# Side-chain chemistry at a nanobody interface with subtilisin-chymotrypsin inhibitor-2A

A protein surface that mixes charged and nonpolar groups is an awkward one to bind, because covering its nonpolar parts can strip water from the charges beside them. The site considered here, on subtilisin-chymotrypsin inhibitor-2A from Triticinae, was of this kind: a helix rich in lysine and glutamate, with neighbouring loops and a strand. The binder was a 121-residue nanobody. All structures and outcomes below were predicted by computation, and none came from an experiment.

Target sequence: MESGGATAGVGAEKNSWPEVVGLSSEEAKKKIIEHKPDASVHVVPADSFVTMDYNTGRVRVFVDSNDKVTKAPRIG

Starting nanobody: QVQLVESGGGLVQAGGSLRLSCTASGYISNIYGNAWYRQAPGKERELVAAIFSSGSTKYADSVKGRFTISRDNTKNTVSLQMDSLKPEDTAVYYCNALNLGSRRLPFPRFWGQGTQVTVSS

A model of the two together, with the target as the first chain:
Amino acid sequence: MESGGATAGVGAEKNSWPEVVGLSSEEAKKKIIEHKPDASVHVVPADSFVTMDYNTGRVRVFVDSNDKVTKAPRIG
Amino acid sequence: QVQLVESGGGLVQAGGSLRLSCTASGYISNIYGNAWYRQAPGKERELVAAIFSSGSTKYADSVKGRFTISRDNTKNTVSLQMDSLKPEDTAVYYCNALNLGSRRLPFPRFWGQGTQVTVSS
Repeated sequence: MESGGATAGVGAEKNSWPEVVGLSSEEAKKKIIEHKPDASVHVVPADSFVTMDYNTGRVRVFVDSNDKVTKAPRIG
Repeated sequence: QVQLVESGGGLVQAGGSLRLSCTASGYISNIYGNAWYRQAPGKERELVAAIFSSGSTKYADSVKGRFTISRDNTKNTVSLQMDSLKPEDTAVYYCNALNLGSRRLPFPRFWGQGTQVTVSS
């Protein structure tokens, strides 16, 4: 029933972490969990096939063979 | 081997208080923080509070101002002080470690039996 119920506040919730690209998975996890402590953080190889579902509590961190983040982690 | 053991649950009337404790035994490397979660019947496990090695804390909106997470590094103990309890706080409470070396956070192997908190009206 609720339609168009905008919040009174201004500000985008952070839903991606571009600042961790190129960092290790450990540094990326640290930054993600301190900002979003309810996150379920999954570190996956960059060439992995993953499910196409959307999960608001999940943040995938794609890493290369050197354990470096290859693209901005995001909620989903 | 890691063992996280929750204690301090019980039955309390609305408006009352409880203090939960989480004691770690065994070796855990690369821990960045600890967190309390809860799960009510038929609901998913949800974050209640987290405390990080930096000293910073985070709380679910539903418990802000009523719950306080703290850590005693000398006893390797994490506590959750729960004040002004409401019937909707009824759940099994779990603690977990925020392990930076794991491919997943929170680390699923640390989930134990939990401690039951029941708040009556």

Residues were numbered sequentially along each chain, without an antibody numbering scheme. Each trial mutated the template, meaning the best design so far, and was compared with it. The starting nanobody had no reliably predicted binding mode.

## The CDR3 loop

Trial 1 made Leu105Trp in CDR3, where no contacts could yet be assigned. The result was a predicted loss. The binding mode remained uncertain, so there were no contacts to explain it.

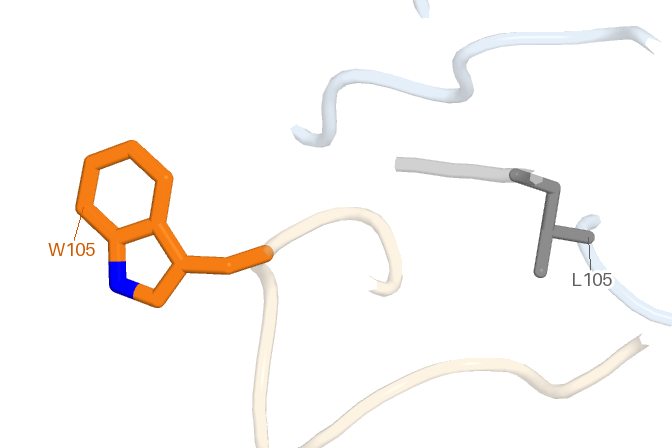
Leu105Trp, with the old binder overlaid on the new pose and no target residue near enough to draw; close-ups show old side chains in gray, new ones in orange and target residues in blue. In every panel, a dashed line is a polar contact in that particular model; the text goes by what most predictions agree on, which may be fewer bonds.

Trial 2 applied Leu98Tyr/Arg104Gly/Leu105Gly to the same unplaced loop. It gave a predicted gain and became the template. A defined interface emerged: Tyr98 lay against target Ile33 and Pro37 and hydrogen-bonded to the Pro37 backbone, while both glycines grazed target Val43 and Gly105 also Val41. The tyrosine may have supplied an anchor and the glycines room to approach, but their contributions were not separated.

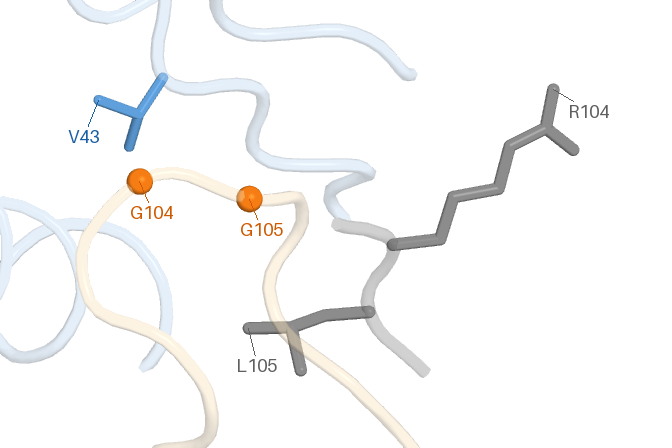
Arg104Gly and Leu105Gly near target Val43, with the old binder overlaid on the new pose.

## The helix and the loop that follows it

Trial 3 introduced Tyr32Asp in CDR1. The tyrosine had rested on target Lys30, Ile33 and Glu34, with a hydrogen bond to Glu34. A large predicted loss followed, and the binder could no longer be placed reliably. Aspartate probably both uncovered Ile33 and brought a repelling charge near Glu34.

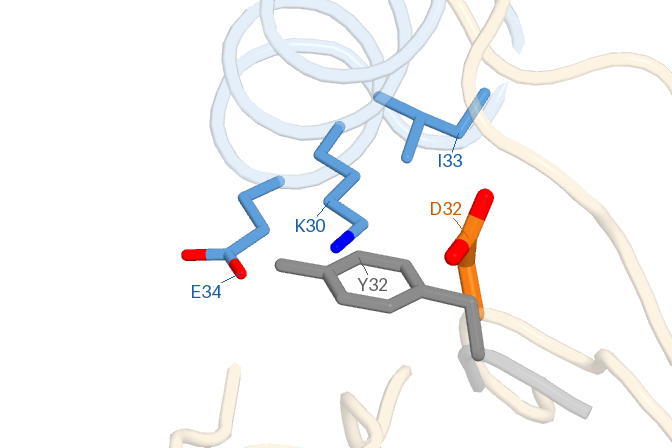
Tyr32Asp overlaid on the template's pose, with target Lys30, Ile33 and Glu34.

Trial 4 combined Phe52His/Arg103Asp/Arg109Phe. Phe52, in CDR2, had covered target Ile33, Glu34 and Pro37; Arg103 had brushed Ser25 and Asp67, and Arg109 the Pro37–Ala39 loop. Together the mutations produced a large predicted loss and an uncertain binding mode. Poorer nonpolar packing at position 52 or the removal of positive charge near two target aspartates could have been responsible.

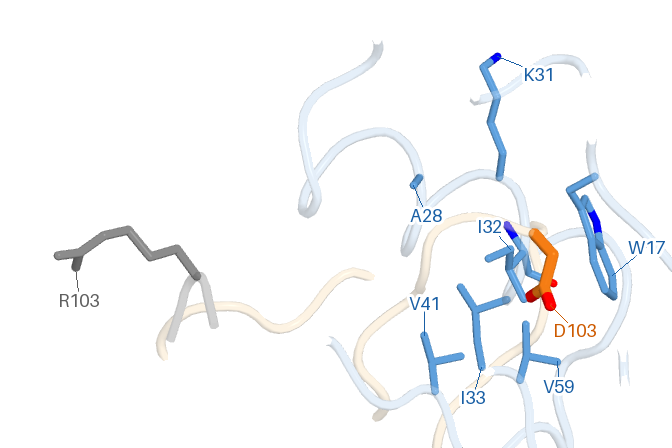
Arg103Asp overlaid on the template's pose, with target residues including Trp17, Ile33 and Val41.

In trial 5, Leu100Phe replaced a leucine lying against target Glu26 and Lys30. This was a predicted loss, with no dependable placement. A rigid ring may have fitted these long, charged side chains less well than leucine did.

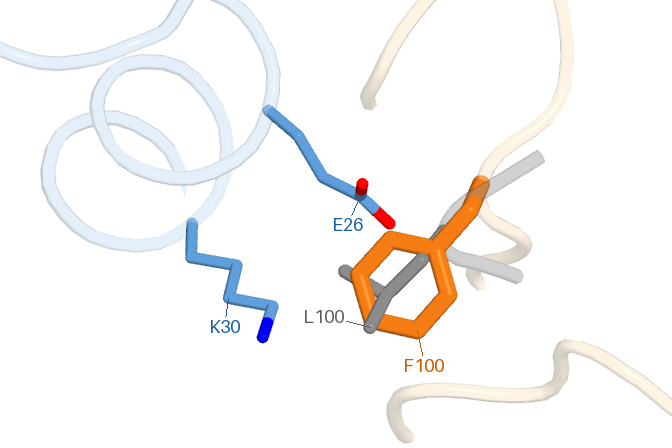
Leu100Phe beside target Glu26 and Lys30.

Trial 6, Pro108Leu, changed a CDR3 residue with no persistent target contact. A predicted gain made this variant the template. Leu108 made no lasting contact either, but the binder's framework Tyr37 now packed against target Asp38. The effect was presumably indirect, perhaps through release of proline's constraint on the loop backbone.

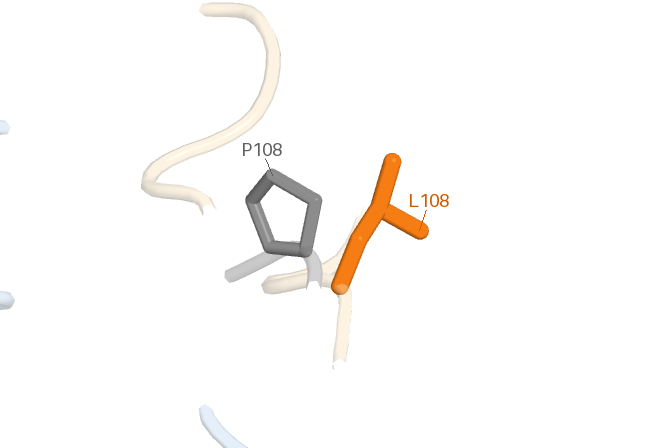
Pro108Leu, with no target residue near enough to draw.

Trial 7 made Leu100Tyr. Besides touching target Glu26 and Lys30, the leucine now formed a hydrogen bond from its backbone to Lys29. The predicted loss was large, and the binding mode became uncertain. Both aromatic replacements had thus fared worse, suggesting that the space suited a smaller, aliphatic side chain.

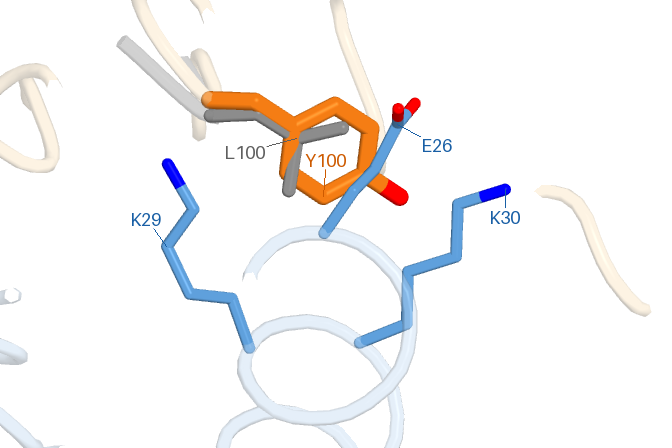
Leu100Tyr with target Glu26, Lys29 and Lys30.

Trial 8, Tyr98Asp, replaced the ring that covered target Ile33 and Pro37 and hydrogen-bonded to the Pro37 backbone. It brought a large predicted loss, leaving no well-defined complex. A short carboxylate would be expected neither to cover these nonpolar residues nor to donate a hydrogen bond to a backbone carbonyl.

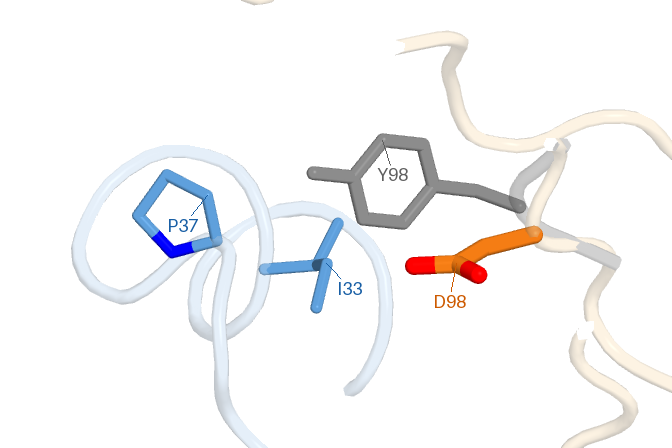
Tyr98Asp overlaid on the template's pose, with target Ile33 and Pro37.

Trial 9 tested Ser54Asp/Tyr98Val/Ser102Glu. Ser54 had hydrogen-bonded to target Glu34, Tyr98 had engaged Ile33 and Pro37, and the Ser102 backbone had bonded to Lys29. The outcome was a large predicted loss without a reliable placement. Valine lacked tyrosine's reach and hydroxyl, and Asp54 would have faced another acid, although neither explanation was isolated.

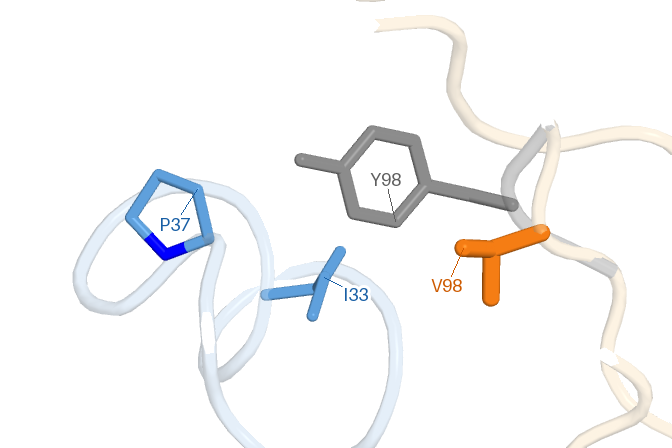
Tyr98Val overlaid on the template's pose, with target Ile33 and Pro37.

In trial 10, Arg109Leu removed a side chain that, in this template, hydrogen-bonded to the backbone of target Pro37. A large predicted loss resulted, and the binding mode was no longer defined. Leucine could not supply that bond, which suggested that this loop of the target favored a polar partner at position 109.

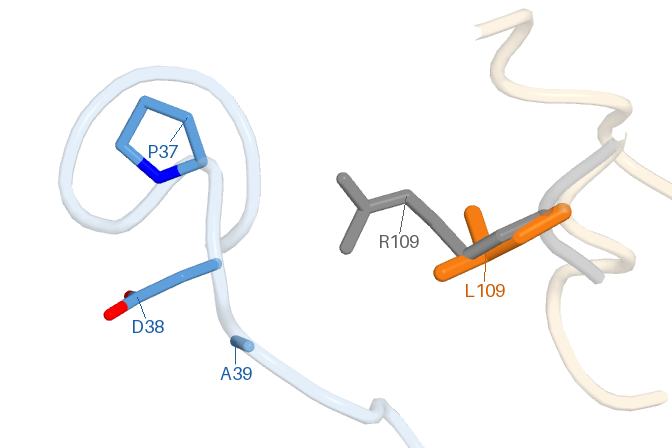
Arg109Leu beside target Pro37, Asp38 and Ala39.

Trial 11 joined Tyr32Phe/Gly101Asn/Phe107His. Tyr32 had lain along the helix and bonded to target Glu34, Gly101 had made no regular contact, and Phe107 had rested on Lys29 and Ile33. The combination registered a large predicted loss and could not be placed reliably. The missing hydroxyl, a less flexible loop or a more polar ring beside Ile33 could each have contributed.

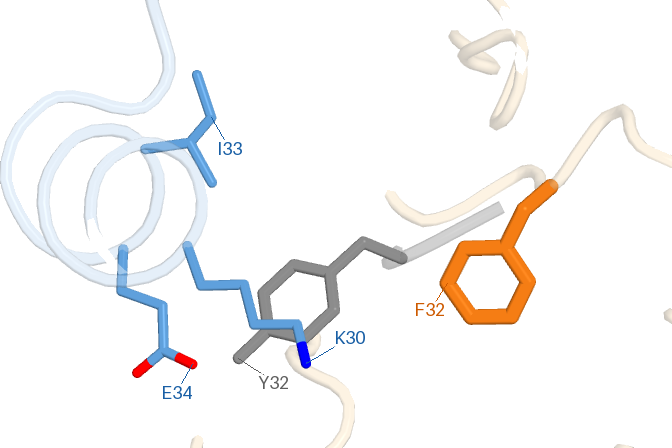
Tyr32Phe overlaid on the template's pose, with target Lys30, Ile33 and Glu34.

## The helix and the adjacent strand

Trial 12, Gly105Asp, added a side chain where the binder had only grazed target Lys29 and Val43. It amounted to a predicted loss. The Asp105 backbone hydrogen-bonded to Lys29, but the corresponding bonds from binder Leu100 and Ser102 disappeared, as did the packing of Tyr37 on target Asp38. Replacing glycine apparently reshaped the loop, trading several interactions for one.

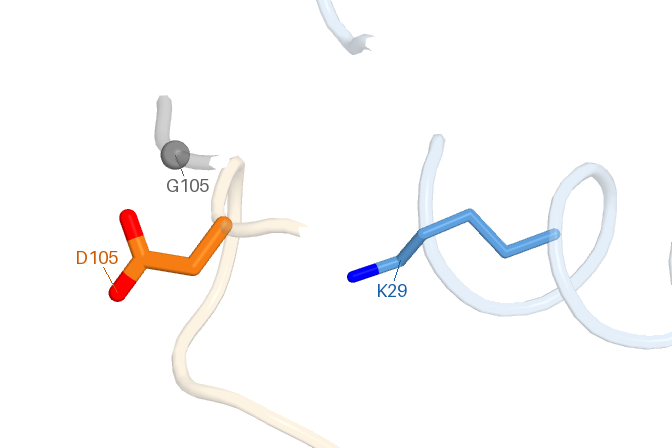
Gly105Asp beside target Lys29.

Trial 13 made Phe52Lys, at a ring seated on target Ile33 and Glu34. Despite the chance of pairing with Glu34, the predicted loss was large and the binding mode uncertain. Covering Ile33 probably mattered more here than complementing the charge, a reading consistent with the earlier variant containing His52.

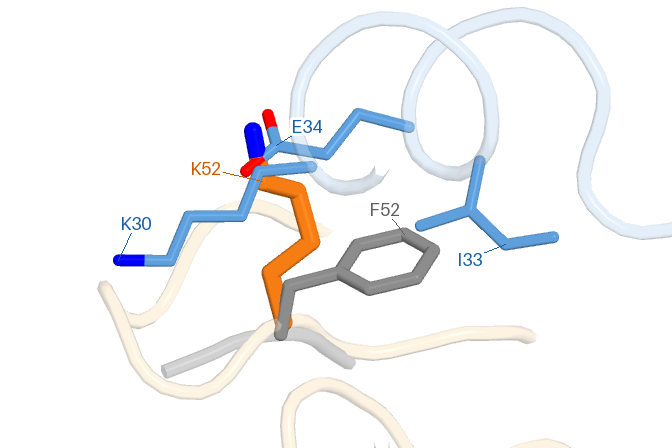
Phe52Lys overlaid on the template's pose, with target Lys30, Ile33 and Glu34.

Trial 14, Phe107Leu, exchanged the ring lying on target Lys29 and Ile33. This yielded a large predicted gain and a new template. Leu107 kept both contacts, added packing on target Val41 and formed a backbone-to-backbone hydrogen bond with it. Binder Arg103 also gained a hydrogen bond to the backbone of target Asn66. The smaller, still nonpolar side chain probably let CDR3 settle closer to the strand.

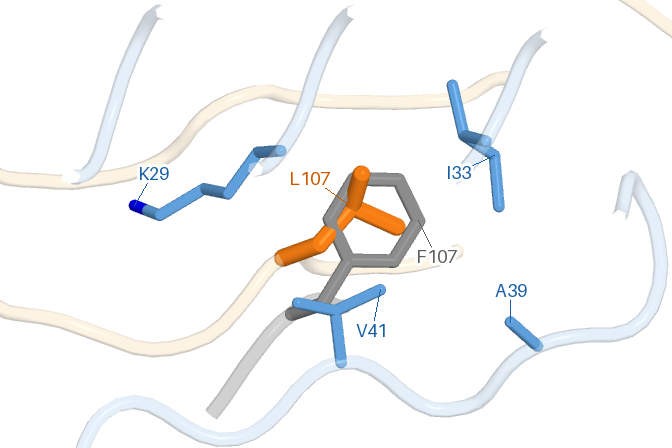
Phe107Leu among target Lys29, Ile33, Ala39 and Val41.

## The rim of the interface

In trial 15, Ser56Arg lengthened a CDR2 residue that had scarcely reached target Glu34. Predicted binding was essentially unchanged, and the template was kept. Arg56 packed against Glu34 and formed a salt bridge with it. At the rim, the cost of desolvating and ordering the arginine may have offset that attraction.

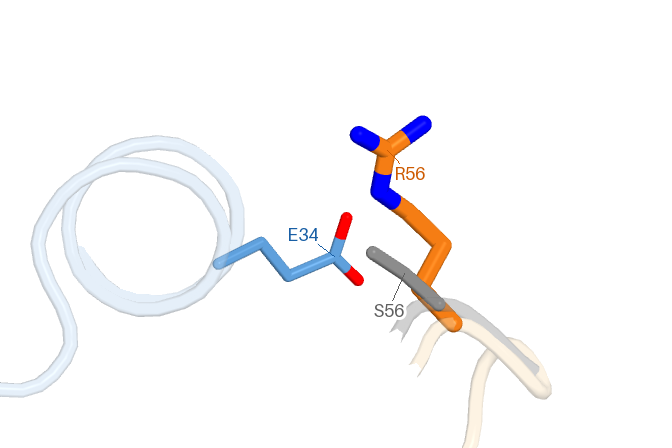
Ser56Arg beside target Glu34.

Trial 16 combined Ser56Arg/Ser102Arg/Arg109His. Ser56 had grazed target Glu34, the Ser102 backbone had bonded to Lys29, and Arg109 by now only skimmed Pro37, Asp38 and Ala39. There was no clear predicted gain or loss, so the template stood. Arg56 packed on Glu34, Arg102 retained the backbone bond, and His109 hydrogen-bonded to the target's Ala39 backbone, while binder Tyr37 lost its hydrogen bond to Asp38. These changes may have cancelled out. Unlike leucine, histidine kept a hydrogen-bonding side chain at position 109.

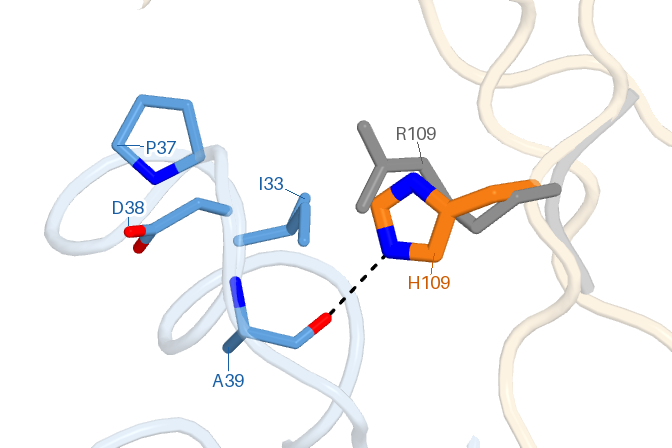
Arg109His with target Ile33, Pro37, Asp38 and Ala39.

## The complete interface

The best design was that of trial 14, carrying Leu98Tyr/Arg104Gly/Leu105Gly/Phe107Leu/Pro108Leu. It showed a large predicted gain over the starting nanobody, and its interface was modelled with confidence.

Final nanobody: QVQLVESGGGLVQAGGSLRLSCTASGYISNIYGNAWYRQAPGKERELVAAIFSSGSTKYADSVKGRFTISRDNTKNTVSLQMDSLKPEDTAVYYCNAYNLGSRGGPLLRFWGQGTQVTVSS

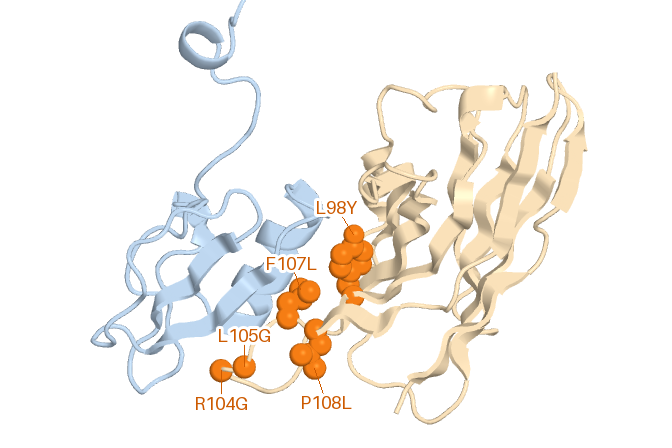
The final complex, with the target in pale blue, the binder in pale orange and side chains that differ from the start as orange spheres.

The predictions favored nonpolar cover for target Ile33 and Pro37, bordered by hydrogen bonds. Binder Tyr32, Phe52, Tyr98 and Leu107 surrounded Ile33, while Tyr98, Leu47 and Lys58 lay against Pro37. Tyrosine suited positions 32 and 98, offering both a ring and a bond to target Glu34 or the Pro37 backbone, respectively. Binder Ser54 also bonded to Glu34, and Tyr37 to target Pro37 and Asp38.

Within CDR3, the predictions preferred leucine to aromatic residues at positions 100 and 107, leucine to proline at 108, and glycine to aspartate at 105. This loop held target Lys29 through the backbones of residues 100, 102 and 105, Ser25 through that of Gly104, and Val41 through Leu107, while Arg103 formed a salt bridge with target Asp67. The changes to avoid, by these predictions, were charges in place of the rings at 32, 52 and 98, added bulk at 100, and a nonpolar side chain at 109. An extra salt bridge at the rim offered no predicted advantage.